User: The target is a GyrI-like domain-containing protein from Nocardia: MSEPDVVIKSVPAVRVAESSSWAVGFESQAISPVIGPLFSELSDRLEKAGIAIAGPALAWYDRRDDGTVGVHACVPVAVEPAAAPDFSIVELPPLAQVASTVYRGNVNGIGAAWQALTRWVADNGFSTGAPCREVTLEWTPDPNGWVTELQQPLVPK
The starting nanobody, numbered sequentially along its chain, is: QVQLQESGGGLVQAGGSLRLSCAASGSTLLIQAMDWDRQAPGKQRELVATITSSGRTNYADSVKGRFTISRDNAKNTVYLQMNSLKPEDTAVYYCNAGERFPRSPITEYWGQGTQVTVSS

The two are predicted to dock like this:
């Protein structure tokens, strides 16, 4: 059986510095060129402002019916929005019920991992209407050593 | 942009020690894991040691127990302490790093390398 290891869990709210754009699709060749500059800008600005990272970098995606994807680069921070007026500091909401799986590998395989998670969710009687999240857990110079958590919020029923 | 600069290579007799340094500069906030690779003449580059932002380390079997990787986050610097050196350790040693964020392209930063020569 090639079914992914999926855990259903809650996810707490997290405060982030956020930068956003749009991609033509969900594949890594469409997302990476968009999200890379967003993180580069966030990294440069946060470093120059002396703002420490409070957790792993993450993204959330707003997938649309026409295939385009809202791309939201997020770096967790502890600063209050008033203390960083030049940043978009937002609180990402808590998620009561998330289908979570861990993907190990380079970004070229992440689409297949999302497809497997989406199939698991449907096969287990859930709907997937809320924006999904990707959380970086581990990075190494060897892309096969990368670890990413895929989080698919479940629609309450 | 990130730049990596290795230092600390040189000539040493078998059984000796060297300490390599790799200093990262530029926009380094999201640089999380770094490694040391080496390439001996006529051989493929091989992974030697890796250290993550949390301090987790991994080593190639050929160096385990002899080499120690460490980092100083305040200096954006990674070190490779090499003890009990053997002629087989002779190689150019390269530092490597990348940024930690979702959907990172396969983008790596490499130093120019530093020569380690271990005489018998």
């Amino acid at each position: 059986m090639s079914e992914p290891d999926v855990v259903i869990k809650s996810v707490p709210a997290v405060r982030v510095a956020e930068s956003s754009s749009w991609a033509v699709g969900f594949e890594s060749q469409a997302i990476s060129p968009v999200i890379g500059p967003l993180f580069s800008e966030l990294s440069d600005r946060l470093e120059k402002a002396g703002i420490a990272i409070a957790g792993p970098a993450l993204a959330w995606y707003d997938r649309r019916d026409d295939g385009t994807v809202g791309v939201h680069a997020c770096v967790p921070v502890a600063v209050e929005p008033a203390a960083a007026p030049d940043f978009s500091i937002v609180e990402l909401p808590p998620l009561a019920q998330v289908a979570s799986t861990v993907y190990r590998g380079n970004v070229n395989g992440i689409g297949a991992a999302w497809q497997a998670l989406t199939r698991w969710v449907a096969d287990n009687g859930f709907s997937t209407g809320a924006p999904c999240r990707e959380v970086t857990l581990e990075w190494t110079p060897d892309p096969n050593g990368w670890v990413t958590e895929l989080q698919q919020p479940l629609v309450p029923k | 942009q990130v730049q990596l600069q290795e230092s600390g290579g040189g000539l040493v007799q078998a059984g000796g020690s060297l300490r390599l340094s790799c200093a990262a500069s530029g926009s380094t906030l999201l640089i999380q894991a770094m490694d040391w690779d080496r390439q001996a003449p006529g051989k493929q580059r091989e992974l030697v040691a890796t250290i993550t932002s949390s301090g987790r380390t991994n080593y190639a079997d050929s160096v385990k127990g002899r080499f120690t990787i460490s980092r100083d986050n305040a200096k954006n610097t990674v070190y490779l302490q090499m003890n009990s050196l053997k002629p087989e350790d002779t190689a150019v040693y390269y530092c490597n790093a990348g940024e930690r964020f979702p959907r990172s392209p396969i983008t790596e930063y490499w130093g120019q390398g530093t020569q380690v020569t271990v005489s018998s």

Model: All structures and binding outcomes here are computed predictions, and none has been measured.

User: The first step is F101L in the binder's CDR3, where F101 rests against target G36 and F39. Does it strengthen or weaken the predicted complex?

Model: It weakens it, and the variant has no reliable modelled placement. Leucine is still hydrophobic, but may cover this patch less well than a flat ring. The starting design remains the running best.

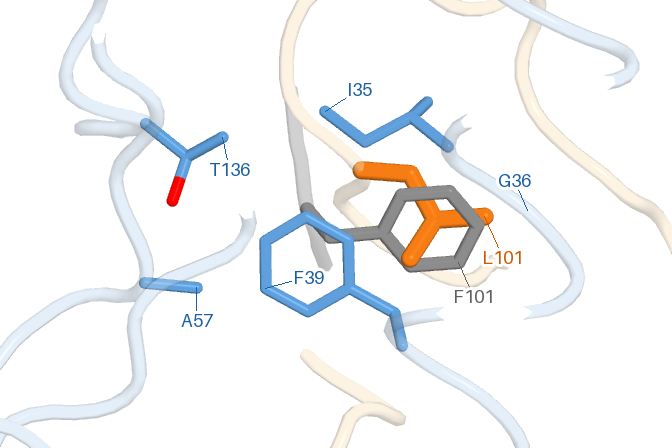
F101L laid onto the earlier pose, with the old side chain gray, the new one orange and target residues, including G36 and F39, blue. Here and below, any dashes link polar atoms that lie close in one sampled model; the discussion ignores those that don't recur across predictions.

User: Binder I31 in CDR1 and S53 in CDR2 make no steady target contact. Comment on whether I31V with S53R favours or disfavours binding.

Model: The pair is predicted to favour binding, and both substitutions carry forward. V31 still has no consistent partner, R53 grazes target I53, and binder framework residue L47 now meets target P141. That added packing may help, but neither substitution can be credited alone.

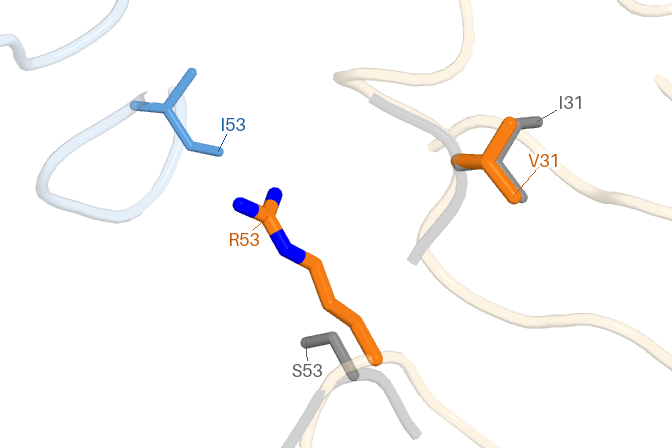
I31V and S53R, with target I53.

User: Binder F101 touches target G36 and F39, while its neighbour P102 sits against target F39, A57, L58, A59 and T136. Does the F101M, P102N variant lose or gain affinity relative to the running best?

Model: It loses a great deal of predicted affinity, and no trustworthy pose emerges. Giving up both an aromatic ring and a rigid proline probably spoils the loop's fit to this largely nonpolar surface, though their effects cannot be separated here.

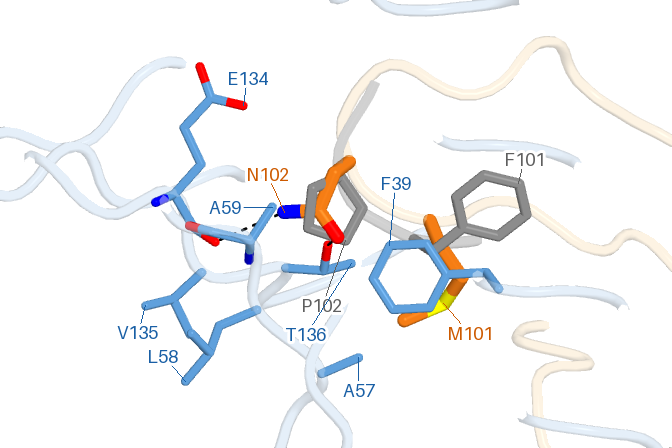
F101M and P102N, with target F39, A57, L58, A59 and T136.

User: Assume F101R is introduced, replacing the ring that lies on target G36 and F39. Is binding predicted to drop?

Model: Yes, it is predicted to drop sharply, leaving the binder's position uncertain. A flexible, charged side chain is probably a poor partner for glycine and phenylalanine.

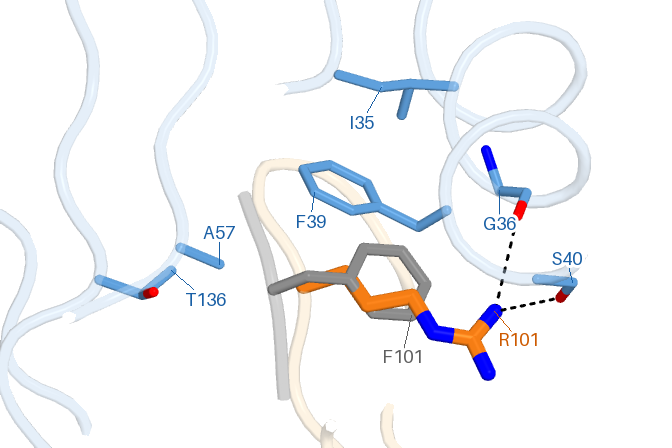
F101R, with target I35, G36, F39 and S40.

User: Binder L30 in CDR1 touches target F39 and S43. R103 in CDR3 forms a salt bridge with target E134, contacts target I31 and I110, and hydrogen-bonds to target S28, the F26 backbone and, through its own backbone, S32. Does L30S with R103Q weaken binding?

Model: Yes, predicted binding is far weaker, with no dependable pose. Serine shrinks a hydrophobic side chain and glutamine removes a charge, so either or both could be responsible.

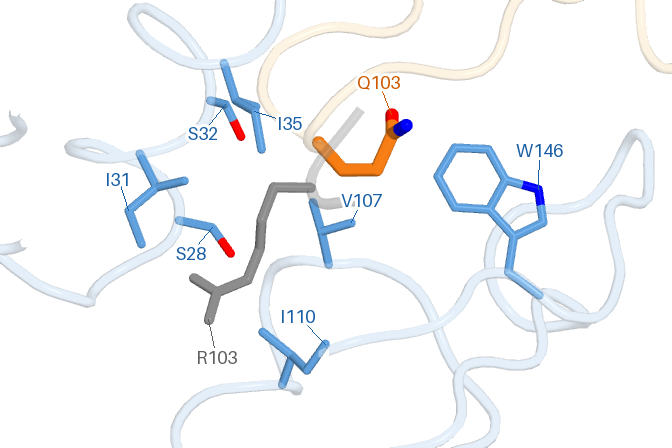
R103Q laid onto the earlier pose, with target S28, I31, S32 and I110.

User: Binder Q32 in CDR1 leans on target W139. Does Q32Y strengthen or weaken the complex?

Model: It greatly weakens the modelled complex, and the new contacts cannot be read with confidence. Tyrosine can stack with tryptophan, but its rigid ring may not fit where glutamine does.

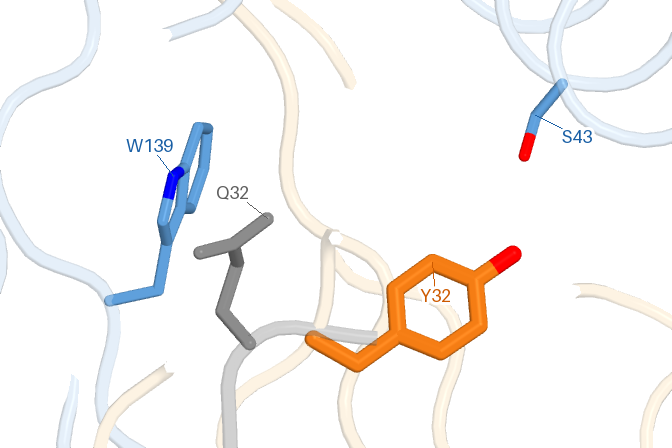
Q32Y, with target S43 and W139.

User: Binder E99 in CDR3 only brushes target W139. Comment on whether E99Y favours or disfavours binding.

Model: It strongly disfavours binding in the prediction, which finds no convincing placement. So light a contact does not explain the loss; perhaps the larger ring disturbs the loop's shape.

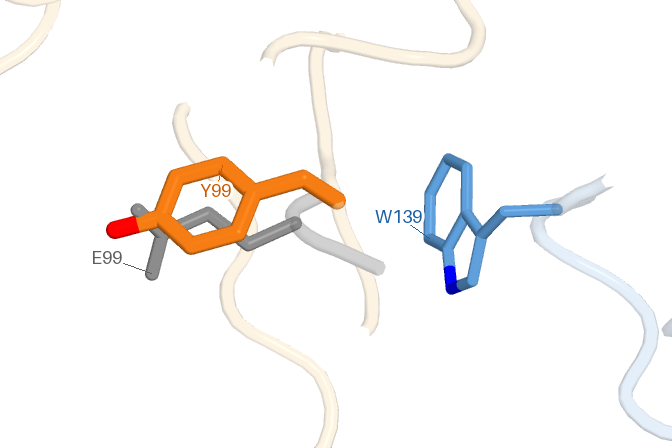
E99Y, with target W139.

User: The next step is R103L, replacing the binder arginine that pairs with target E134 and hydrogen-bonds to target F26, S28 and S32. Does this variant lose or gain affinity against the running best?

Model: Its computed affinity falls steeply, and its pose is unresolved. Leucine could suit target I31 and I110, but cannot supply a salt bridge or side-chain hydrogen bonds. This suggests that hydrophobic packing alone is not enough here.

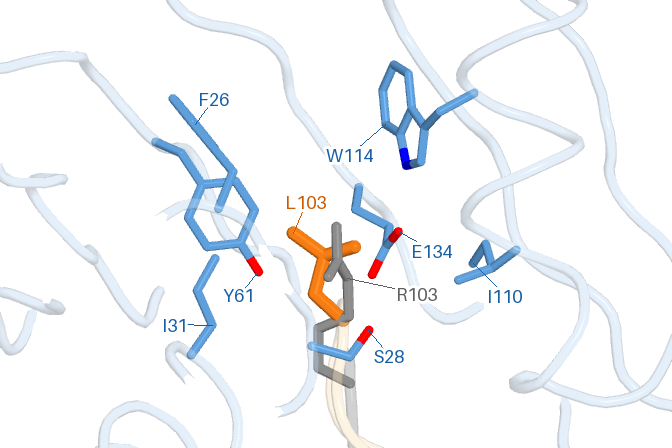
R103L, with target F26, S28, I31, I110 and E134.

User: Assume P102V is introduced where the binder's proline meets target F39, A57, L58, A59 and T136. Is binding predicted to drop?

Model: Yes, by a wide margin, and the binder cannot be placed reliably. Valine is nonpolar and similar in size, so proline's ring shape and its restraint on the backbone are probably what matter.

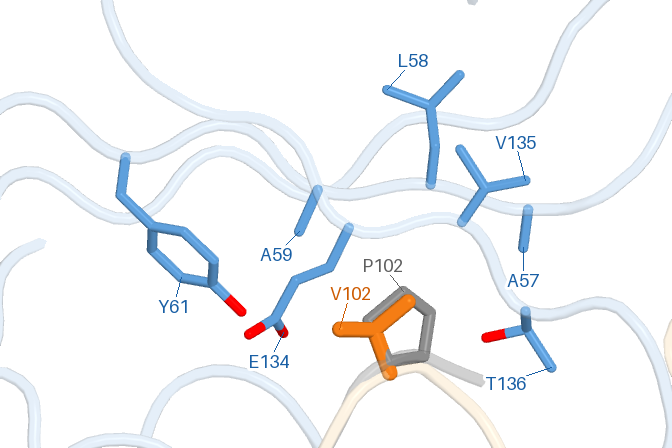
P102V, with target A57, L58, A59 and T136.

User: Does F101T, at the binder position covering target G36 and F39, weaken binding?

Model: Yes, it is predicted to. T101 keeps F39 but loses G36. Binder R103 also loses its hydrogen bond to target S28, and binder I106 its contact with target P143. With leucine and arginine also falling short, this position seems to need phenylalanine's broad face.

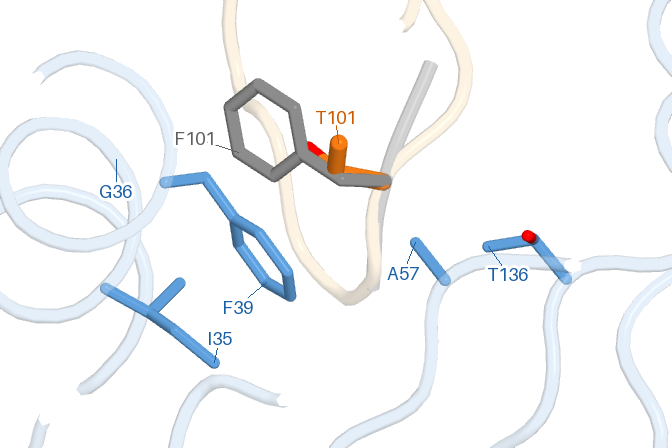
F101T, with target I35, G36 and F39.

User: Binder D35 in CDR1 makes only glancing contact with target W139 and P141. Does D35N strengthen or weaken the complex?

Model: It strengthens the predicted complex, so D35N joins I31V and S53R in the running best. N35 settles against target W139, and binder R100 gains hydrogen bonds to the backbone of target E138 and V147. A neutral amide of nearly the same shape may sit more easily beside tryptophan than a carboxylate does.

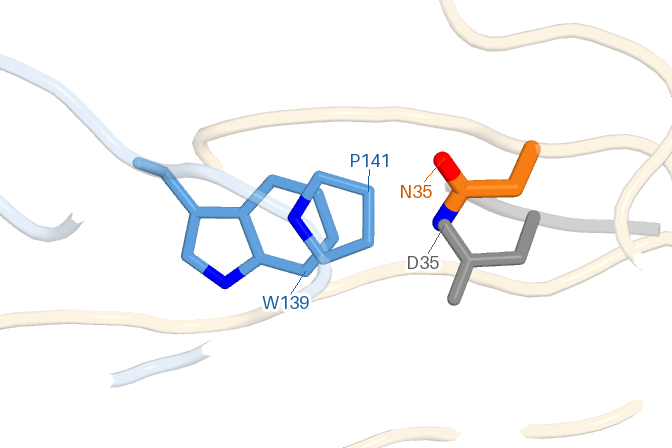
D35N, with target W139 and P141.

User: Binder L29 in CDR1 nestles among target S43, L46, E47 and I53. Comment on whether L29F favours or disfavours binding.

Model: It is expected to disfavour binding, so leucine stays. F29 keeps target S43, L46 and I53 and trades E47 for V75, while binder I106 picks up target W146. These contacts do not clearly explain the decline, although the ring may fit less comfortably.

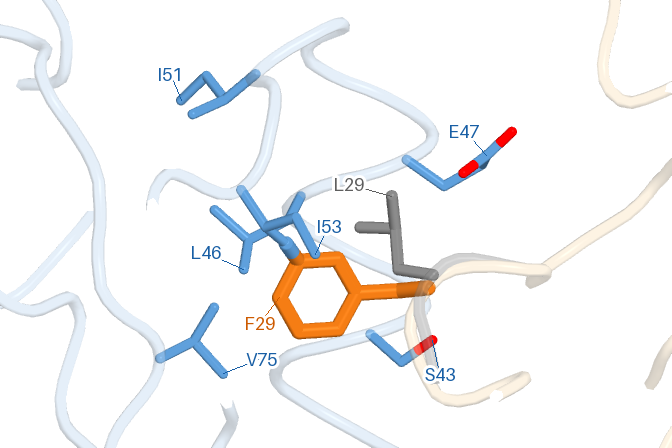
L29F, with target S43, L46, E47, I53 and V75.

User: Binder R103 holds its salt bridge to target E134, its hydrogen bonds, and its packing against target I31, S32 and I110. Does R103S lose or gain affinity relative to the running best?

Model: It loses heavily in predicted affinity and yields no credible pose. Serine is polar, but short and uncharged. Taken with R103L, this points to a need for arginine's reach and charge.

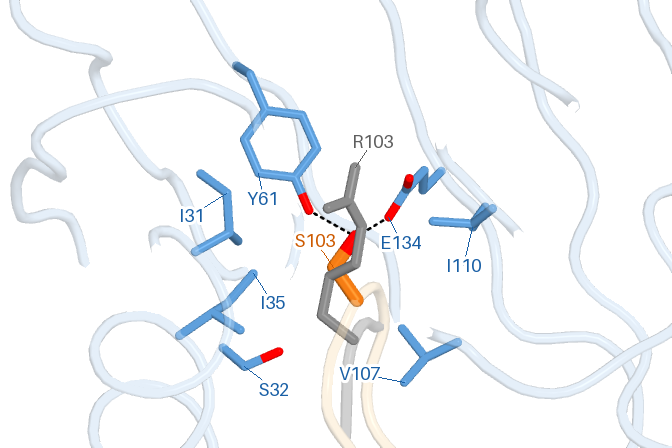
R103S, with target I31, S32, I110 and E134.

User: Assume T107I is introduced in the binder's CDR3, where threonine has no lasting target contact. Is binding predicted to drop?

Model: No, it is predicted to rise, and T107I enters the running best. I107 has no steady target partner either, so the contacts do not explain the gain. An effect on the loop's conformation is possible.

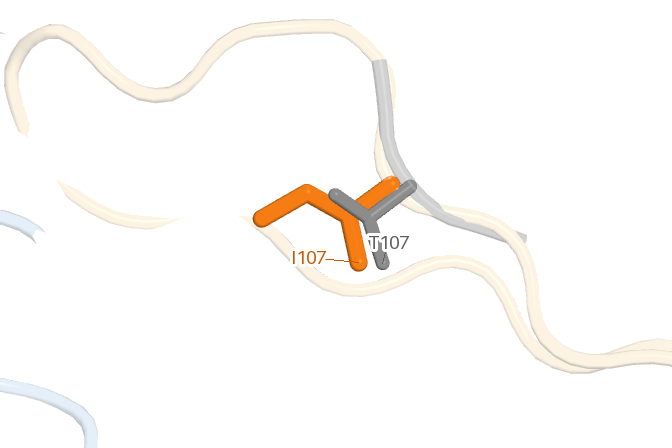
T107I, with no target residue close enough to be drawn.

User: Binder S27 in CDR1 touches target D44 and hydrogen-bonds to it. Does S27R weaken binding?

Model: Yes, modelled binding is much weaker, and serine stays. R27 leaves D44 for target S43 and E47, making a backbone hydrogen bond to E47. Binder T28 loses its own backbone bond to E47, and binder L29 loses target L46 and E47. Binder L30, N35 and F101 gain target I53, P141 and A57, respectively, but that apparently fails to offset the disturbance to CDR1. Nearby acidic residues do not guarantee that arginine will fit.

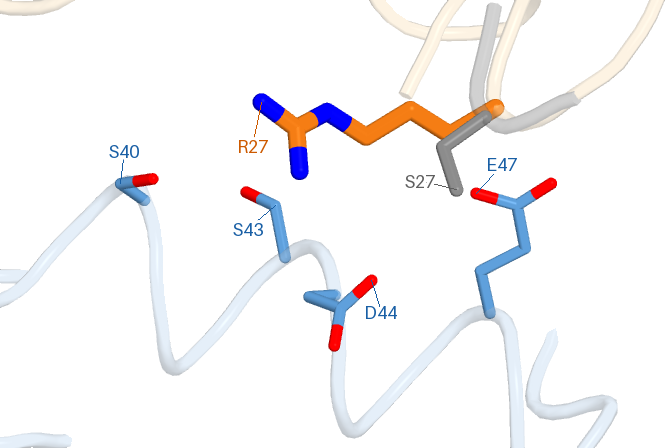
S27R, with the old binder laid onto the new pose beside target S40, S43, D44 and E47.

User: Which design is best overall, and what does this target want from a binder?

Model: The best carries I31V, D35N, S53R and T107I. Its predicted binding is far better than the starting design's, with moderate confidence in the modelled interface.

Its sequence is: QVQLQESGGGLVQAGGSLRLSCAASGSTLLVQAMNWDRQAPGKQRELVATITRSGRTNYADSVKGRFTISRDNAKNTVYLQMNSLKPEDTAVYYCNAGERFPRSPIIEYWGQGTQVTVSS

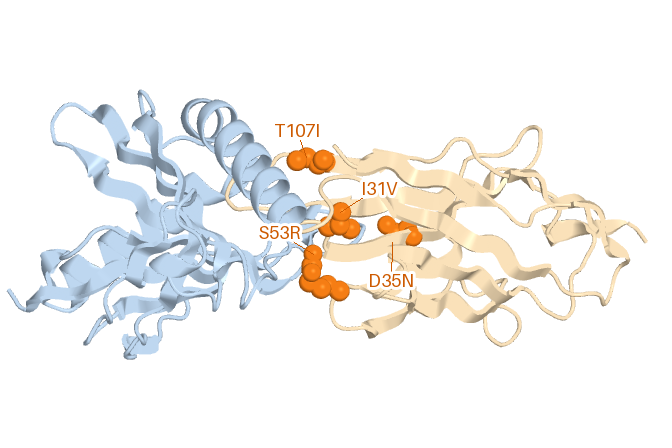
The whole final complex, with the target pale blue, the binder pale orange and side chains that differ from the start as orange spheres.

The predictions favour keeping the core of the binder's CDR3: an aromatic F101 over target I35, G36 and F39, a rigid P102 against target A57 to A59 and T136, and a long, positive R103 reaching target E134 amid hydrogen bonds. Beside them, binder R100 hydrogen-bonds to target E138, V147 and T148, while R56 in CDR2 forms a salt bridge with target E138, though neither arginine is varied in these steps.

In CDR1, they favour a small, polar S27 at target D44, leucine over phenylalanine at position 29, and the neutral amides Q32 and N35 beside target W139. Binder L30 adds packing against target F39, but its contribution is not isolated.

They disfavour extra bulk at binder positions 27, 29, 32 and 99, and every replacement tried at 101 to 103. The predicted gains come from positions that start with little or no target contact, with the central side chains left intact.